The target is liver fatty acid-binding protein, a small intracellular carrier of fatty acids. The site addressed here spans its helical region, neighboring loops and strands, and the C-terminal segment of the construct.

Target sequence: MNFSGKYQLQSQENFEAFMKAVGLPEELIQKGKDIKGVSEIVQNGKHFKLTITTGSKVIQNEFTLGEECELETMTGEKVKAVVQMEGDNKLVTTFKGIKSVTELNGDVITNVSWHSELVAPSA

Starting 94-residue minibinder: SNNEATFTVTFRNGVLEFVLTGSRGNILLHIRVKNDPRILTQEQVEWHIERIVDIFAEFPAQQGFFESERDIRIFRRYLRRYLRRVFRRVRRDN

Predicted starting complex, target first:
């Protein structure tokens, strides 16, 4: 299956309560709600090139399924990662102790879950 | 609205948890601080805060919430202030 195309980078969830709890100013909350993110996928076999655009921010990554790569995260950090395909439509990436699951459905990309357990060194 | 996620912070049995739950009851983000914050050193508390800030900034960034690195840096600043308040509330000074 080839997933090449343009996808809406939209959360199906409203995060306003989370942002308010953190204390983010209302102006920034409303600005974030108005952003229309787009992801473009170019797939050739197991090789993927992903371009994510949100406002003026553009992040581009390349990876081959099952092979270690260096990815730039949306916060600008470069991390070592392996991307795997699970089932027909899930890209699973582990980085920085986080398991991220990205689901491809029609013209929408969804990050469906993140989990982390923290234990400080020398506790 | 019908699609509002809920954010919950709990401290039980020495474990501090942060949970973002989707509108259908699904867990979107789950962070467990397994060290009891009440007995951590200040250095260990700051270690936790930085790890949690990284996670809490990266998740909404991947949802497309921020248009610039400047906005992400601003968000990280508010996150640190918030998390310091959470840890202060849970722990006791020694």
């Amino acid at each position: 299956m080839n997933f090449s195309g343009k996808y809406q980078l939209q959360s199906q969830e409203n995060f306003e309560a989370f942002m308010k709890a953190v204390g983010l100013p209302e102006e920034l909350i409303q600005k974030g709600k108005d952003i229309k993110g787009v992801s473009e996928i170019v797939q050739n076999g197991k090789h993927f090139k992903l371009t994510i655009t949100t406002g003026s921010k553009v992040i581009q990554n390349e990876f081959t399924l099952g092979e270690e790569c260096e990815l730039e995260t949306m916060t600008g950090e470069k991390v070592k990662a392996v991307v795997q395909m699970e089932g027909d439509n899930k890209l699973v990436t582990t980085f920085k102790g986080i398991k991220s699951v990205t689901e491809l459905n029609g013209d929408v990309i969804t990050n469906v879950s993140w989990h982390s357990e923290l234990v400080a060194p020398s506790a | 609205s019908n699609n509002e996620a809920t954010f919950t912070v709990t401290f039980r049995n020495g474990v501090l948890e942060f949970v973002l739950t989707g509108s259908r009851g699904n867990i979107l983000l789950h962070i467990r601080v397994k060290n009891d914050p009440r007995i951590l050193t200040q250095e260990q508390v700051e270690w936790h805060i930085e790890r949690i800030v990284d996670i809490f900034a990266e998740f909404p960034a991947q949802q497309g919430f921020f248009e610039s690195e400047r906005d992400i840096r601003i968000f990280r600043r508010y996150l640190r202030r918030y998390l310091r308040r959470v840890f202060r509330r849970v722990r006791r000074d020694n």

All structures and binding effects described here are computed estimates that only experiments could confirm.

In the starting model, the binder's third strand pairs with the target backbone from W114 to L118. Its first helix lies against target M74, W114 and L118, and its second covers the hydrophobic patch around target F18, M19 and V22. Each variant is built on, and compared with, the best design so far.

Y82→M, in the binder's second helix, leaves predicted binding about the same. Tyrosine packs against target A21 and V22, whereas methionine reaches only V22, so the A21 contact appears dispensable.

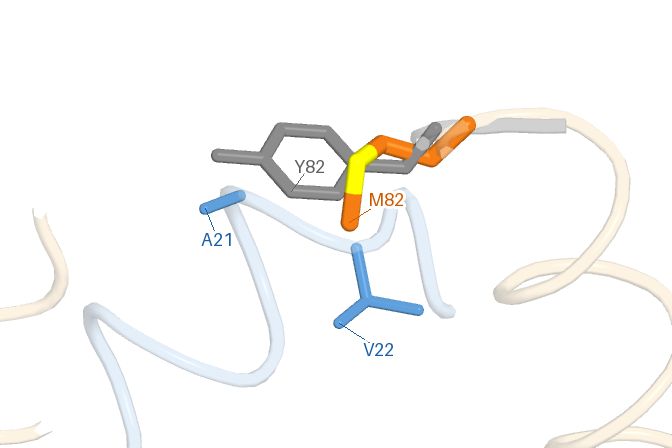
Y82→M beside target A21 and V22, with the old side chain gray, the new one orange and target residues blue. Dashes in these pictures mark polar contacts in a single prediction; the discussion ignores those that don't recur across predictions.

Y82→F is also neutral in the calculation. The ring keeps both contacts, and binder H30 now touches target H115. The tyrosine hydroxyl seems to add little against these nonpolar side chains.

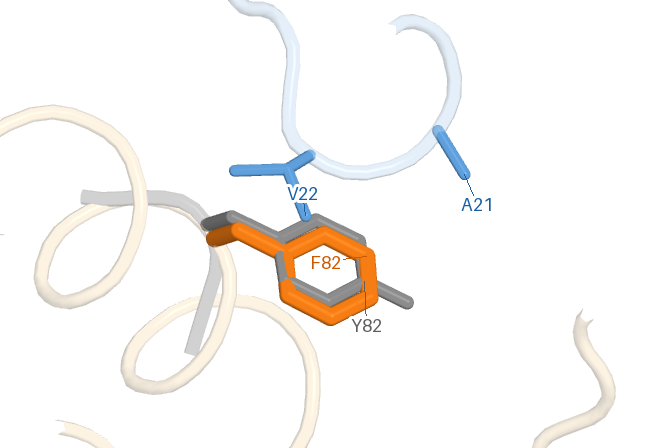
Y82→F with target A21 and V22.

L29→Q, in the third strand, brings neither a predicted gain nor a loss. Packing on target W114 gives way to a hydrogen bond with the S113 backbone. Binder Q62 and Q63 gain hydrogen bonds to target S113 and N111, while the strand loses its backbone pairing with W114. These changes may offset one another.

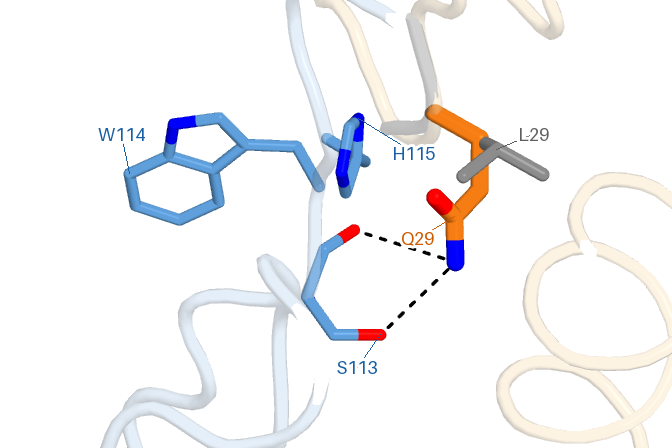
L29→Q with target S113, W114 and H115.

Combining N3→E in the N-terminal loop with Y78→V in the second helix makes no clear difference to predicted binding. Position 3 loses its hydrogen bonds to the backbone of target Q12 and N14. The smaller valine keeps contact with target G23 but no longer reaches P25.

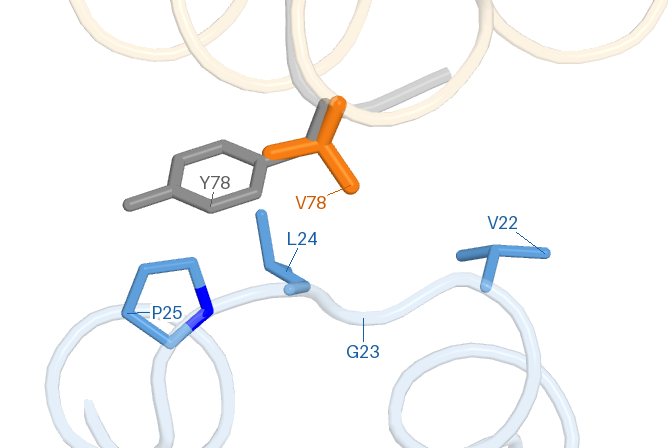
Y78→V with target V22, G23, L24 and P25.

The calculation is indifferent to A5→V. This loop residue retains its backbone bond to target N14 and its packing on F15, and the added bulk reaches E13. Binder L20 loses contact with F15, however, so packing may simply be redistributed.

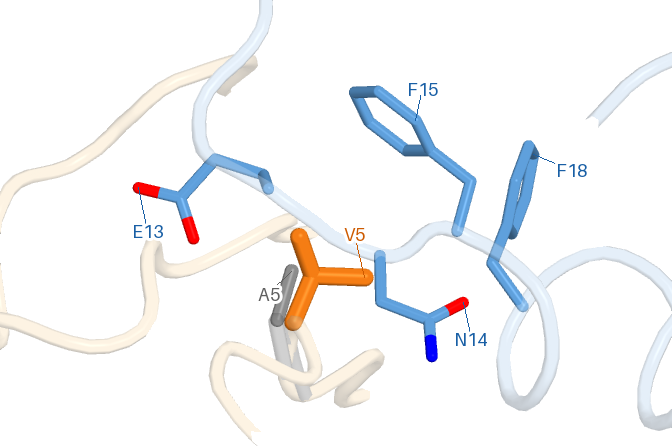
A5→V with target E13, N14, F15 and F18.

E4→H, in the same loop, produces no predicted change. Glutamate rests on target A17, while histidine packs against N14 and hydrogen-bonds to it. Either arrangement appears adequate.

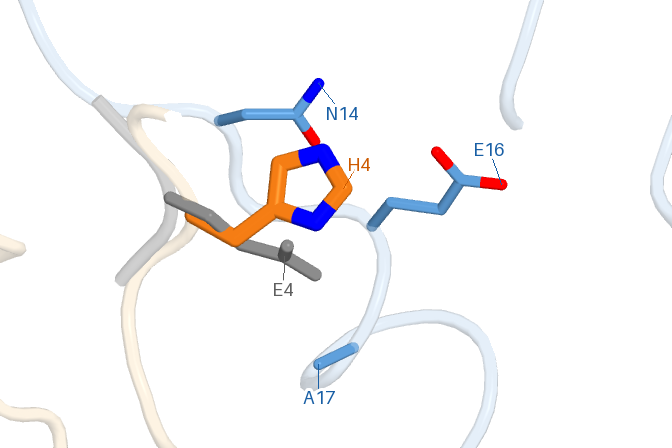
E4→H with target N14, E16 and A17.

A variant pairing I31→K in the third strand with Y82→F comes out level with the best design so far. The lysine still packs on target L118, plausibly through its aliphatic stem, and also touches H115. F82 keeps target A21 and V22. Nearby, new hydrogen bonds to target S113 and N111 accompany the loss of W114 contacts from binder L29 and H30.

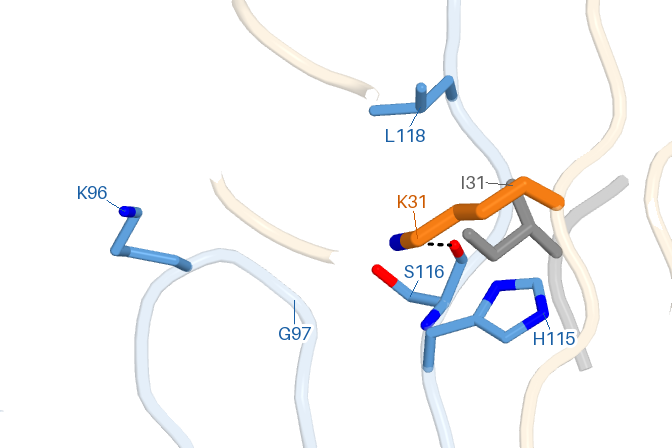
I31→K with target K96, H115, S116 and L118.

R51→Q, in the first helix, is neither favored nor disfavored by the calculation. Both side chains pack on target L118, suggesting that this contact needs no positive charge. Binder Q44 loses its hydrogen bond to the target P121 backbone without evident cost.

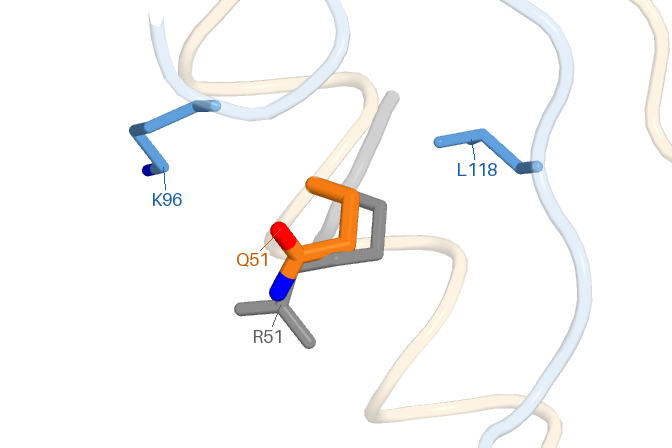
R51→Q with target K96 and L118.

With F59→W, also in the first helix, predicted binding holds steady. The larger ring meets the same aromatic partners, target F15 and W114, while binder A5 loses contact with F15. There is room for tryptophan, but no apparent benefit.

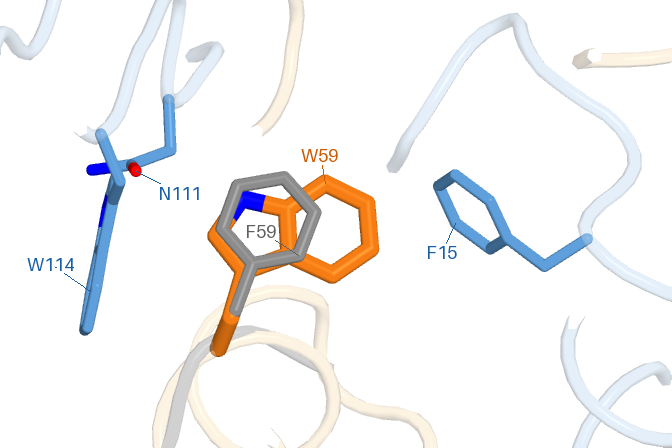
F59→W with target F15, N111 and W114.

N3→E on its own has no appreciable computed effect. Again the hydrogen bonds to target Q12 and N14 disappear, and glutamate only grazes N14. Binder E4 picks up packing on N14, and the bonds at position 3 seem to carry little weight.

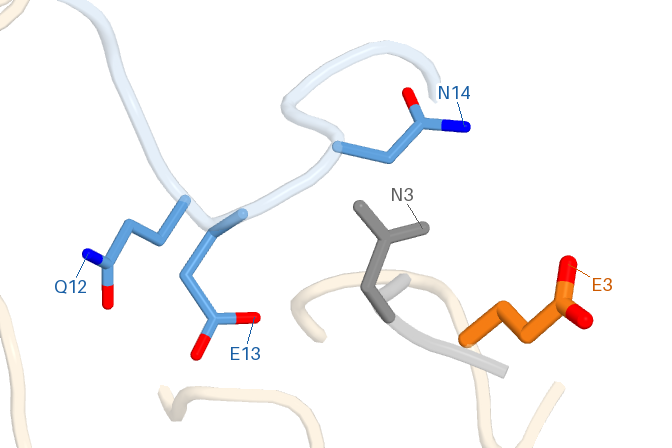
N3→E with target Q12, E13 and N14.

W47→Y, in the first helix, leaves the prediction essentially unchanged. Tyrosine keeps target A120 and P121 but gives up V119. Binder H48 then packs on V119 and bonds to the A120 backbone, possibly compensating for the smaller ring.

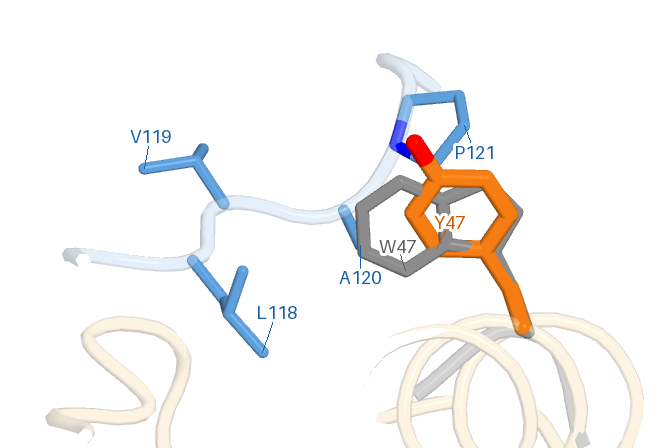
W47→Y with target L118, V119, A120 and P121.

N3→H together with E69→D in the second helix yields no predicted gain or loss. Histidine keeps the backbone bond to target N14 but lacks the bond to Q12. Aspartate, though shorter than glutamate, preserves the salt bridge with target K57.

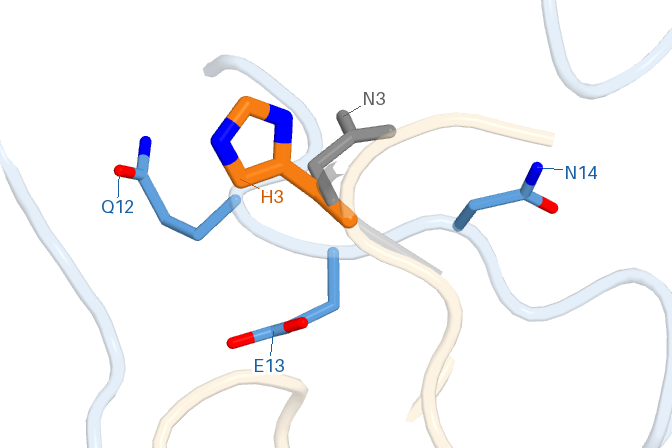
N3→H with target Q12, E13 and N14.

The calculation treats the combination of I31→L and Y78→N as neutral. Leucine maintains packing on target L118 and adds S116. Asparagine touches target V22 and G23, leaving P25. Like the earlier valine, it suggests that position 78 need not be aromatic, although neither mutation is tested alone.

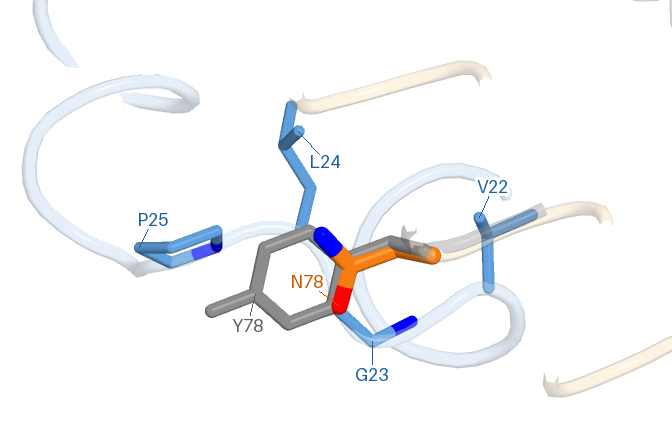
Y78→N with target V22, G23, L24 and P25.

N35→Q, in the loop after the third strand, combined with H48→N in the first helix, is favored by the calculation. The longer glutamine keeps the packing on target V119 and the hydrogen bond to the A120 backbone, and now also packs on A120. Asparagine largely withdraws from target L118 and A120, where histidine packed. Farther away, binder E58 loses hydrogen bonds to target T73 and T75 but packs on M74, while binder E69 and I72 gain contacts with T75 and M74, respectively.

The binder may be settling more comfortably against both regions, but the contribution of each mutation cannot be separated. Both are carried forward in the new best design so far.

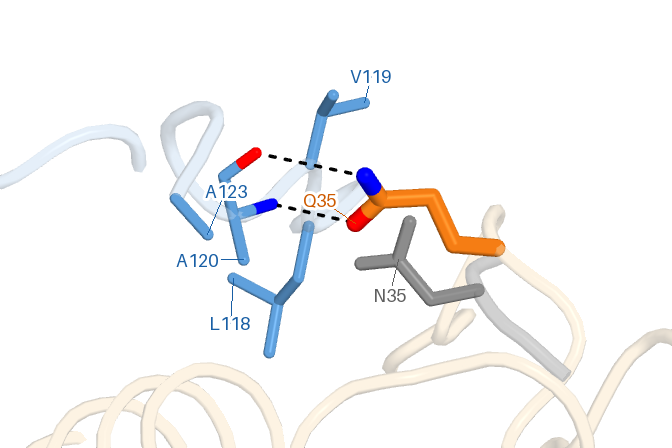
N35→Q with target L118, V119, A120 and A123.

Adding H30→D in the third strand gives a further predicted gain. Aspartate makes the same backbone hydrogen bonds to target W114 and S116 as histidine, and the only new contact is a distant one between binder I74 and target L28. A small acidic side chain might suit the neighborhood of target H115, but the contacts do not explain the result. The mutation is retained in the best design so far.

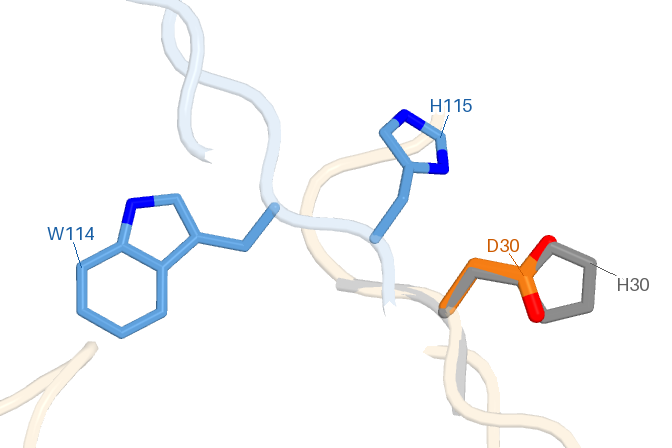
H30→D with target W114 and H115.

P60→F, in the first helix of this updated design, does not measurably shift the prediction. Proline touches only target M19, whereas phenylalanine also reaches F15 and F18. Binder F59 and F65 lose their F15 contacts as binder L28 gains one, so the new ring may mostly displace existing packing. The mutation is not kept.

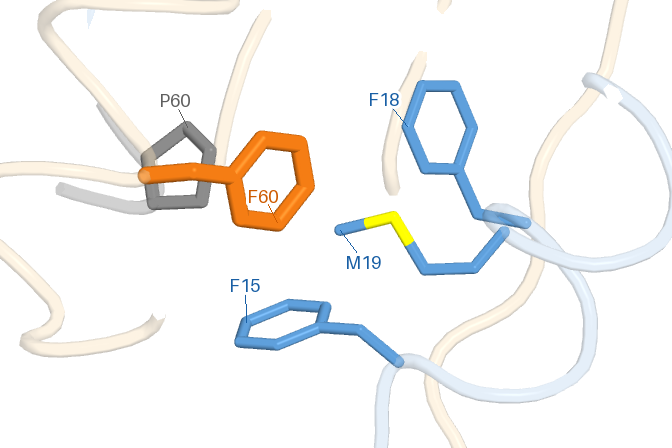
P60→F with target F15, F18 and M19.

The best design overall carries H30→D, N35→Q and H48→N. It shows a large predicted gain over the starting design, and its interface is modelled with confidence.

Final sequence: SNNEATFTVTFRNGVLEFVLTGSRGNILLDIRVKQDPRILTQEQVEWNIERIVDIFAEFPAQQGFFESERDIRIFRRYLRRYLRRVFRRVRRDN

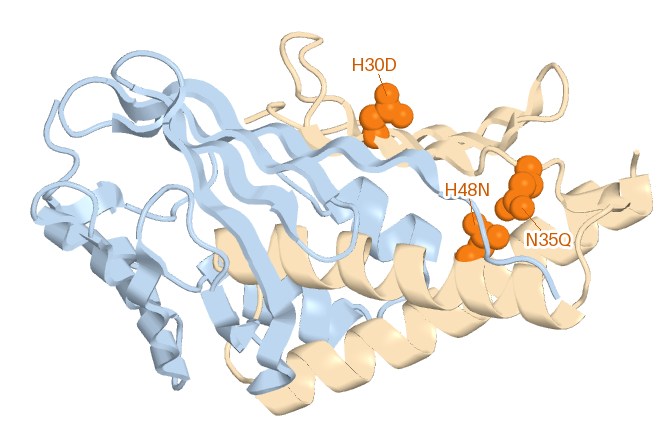
The final complex, with the target pale blue, the binder pale orange and side chains that differ from the start shown as orange spheres.

Against this target, the predictions favor a binder that pairs a strand with the target's C-terminal segment and covers its hydrophobic helical surface. Binder positions 28, 30, 32 and 34 supply backbone hydrogen bonds to target W114, S116 and L118. Aspartate is preferred to histidine at position 30, and glutamine at 35 is favored in combination with asparagine at 48.

Binder F7, L20, F56, F59, F65, F75 and L79 provide nonpolar cover for target F15, F18, M19 and V22, while positions 31, 51 and 52 present aliphatic surface to L118. Salt bridges link binder R32 to target E117, D54 to K96, E67 and D71 to K31, and E69 to K57. Most of these residues are never mutated, so their importance is inferred from the model. Among those tested, position 59 accepts either phenylalanine or tryptophan, 69 either acid, and 3, 78 and 82 several kinds of side chain.

No variant is clearly disfavored, so the evidence on what to avoid is limited. The predictions argue against histidine at position 30 and against keeping N35 and H48 as a pair. They also give no reason to add bulk around target F15, where larger side chains at binder positions 5, 59 and 60 rearrange the packing without a predicted gain.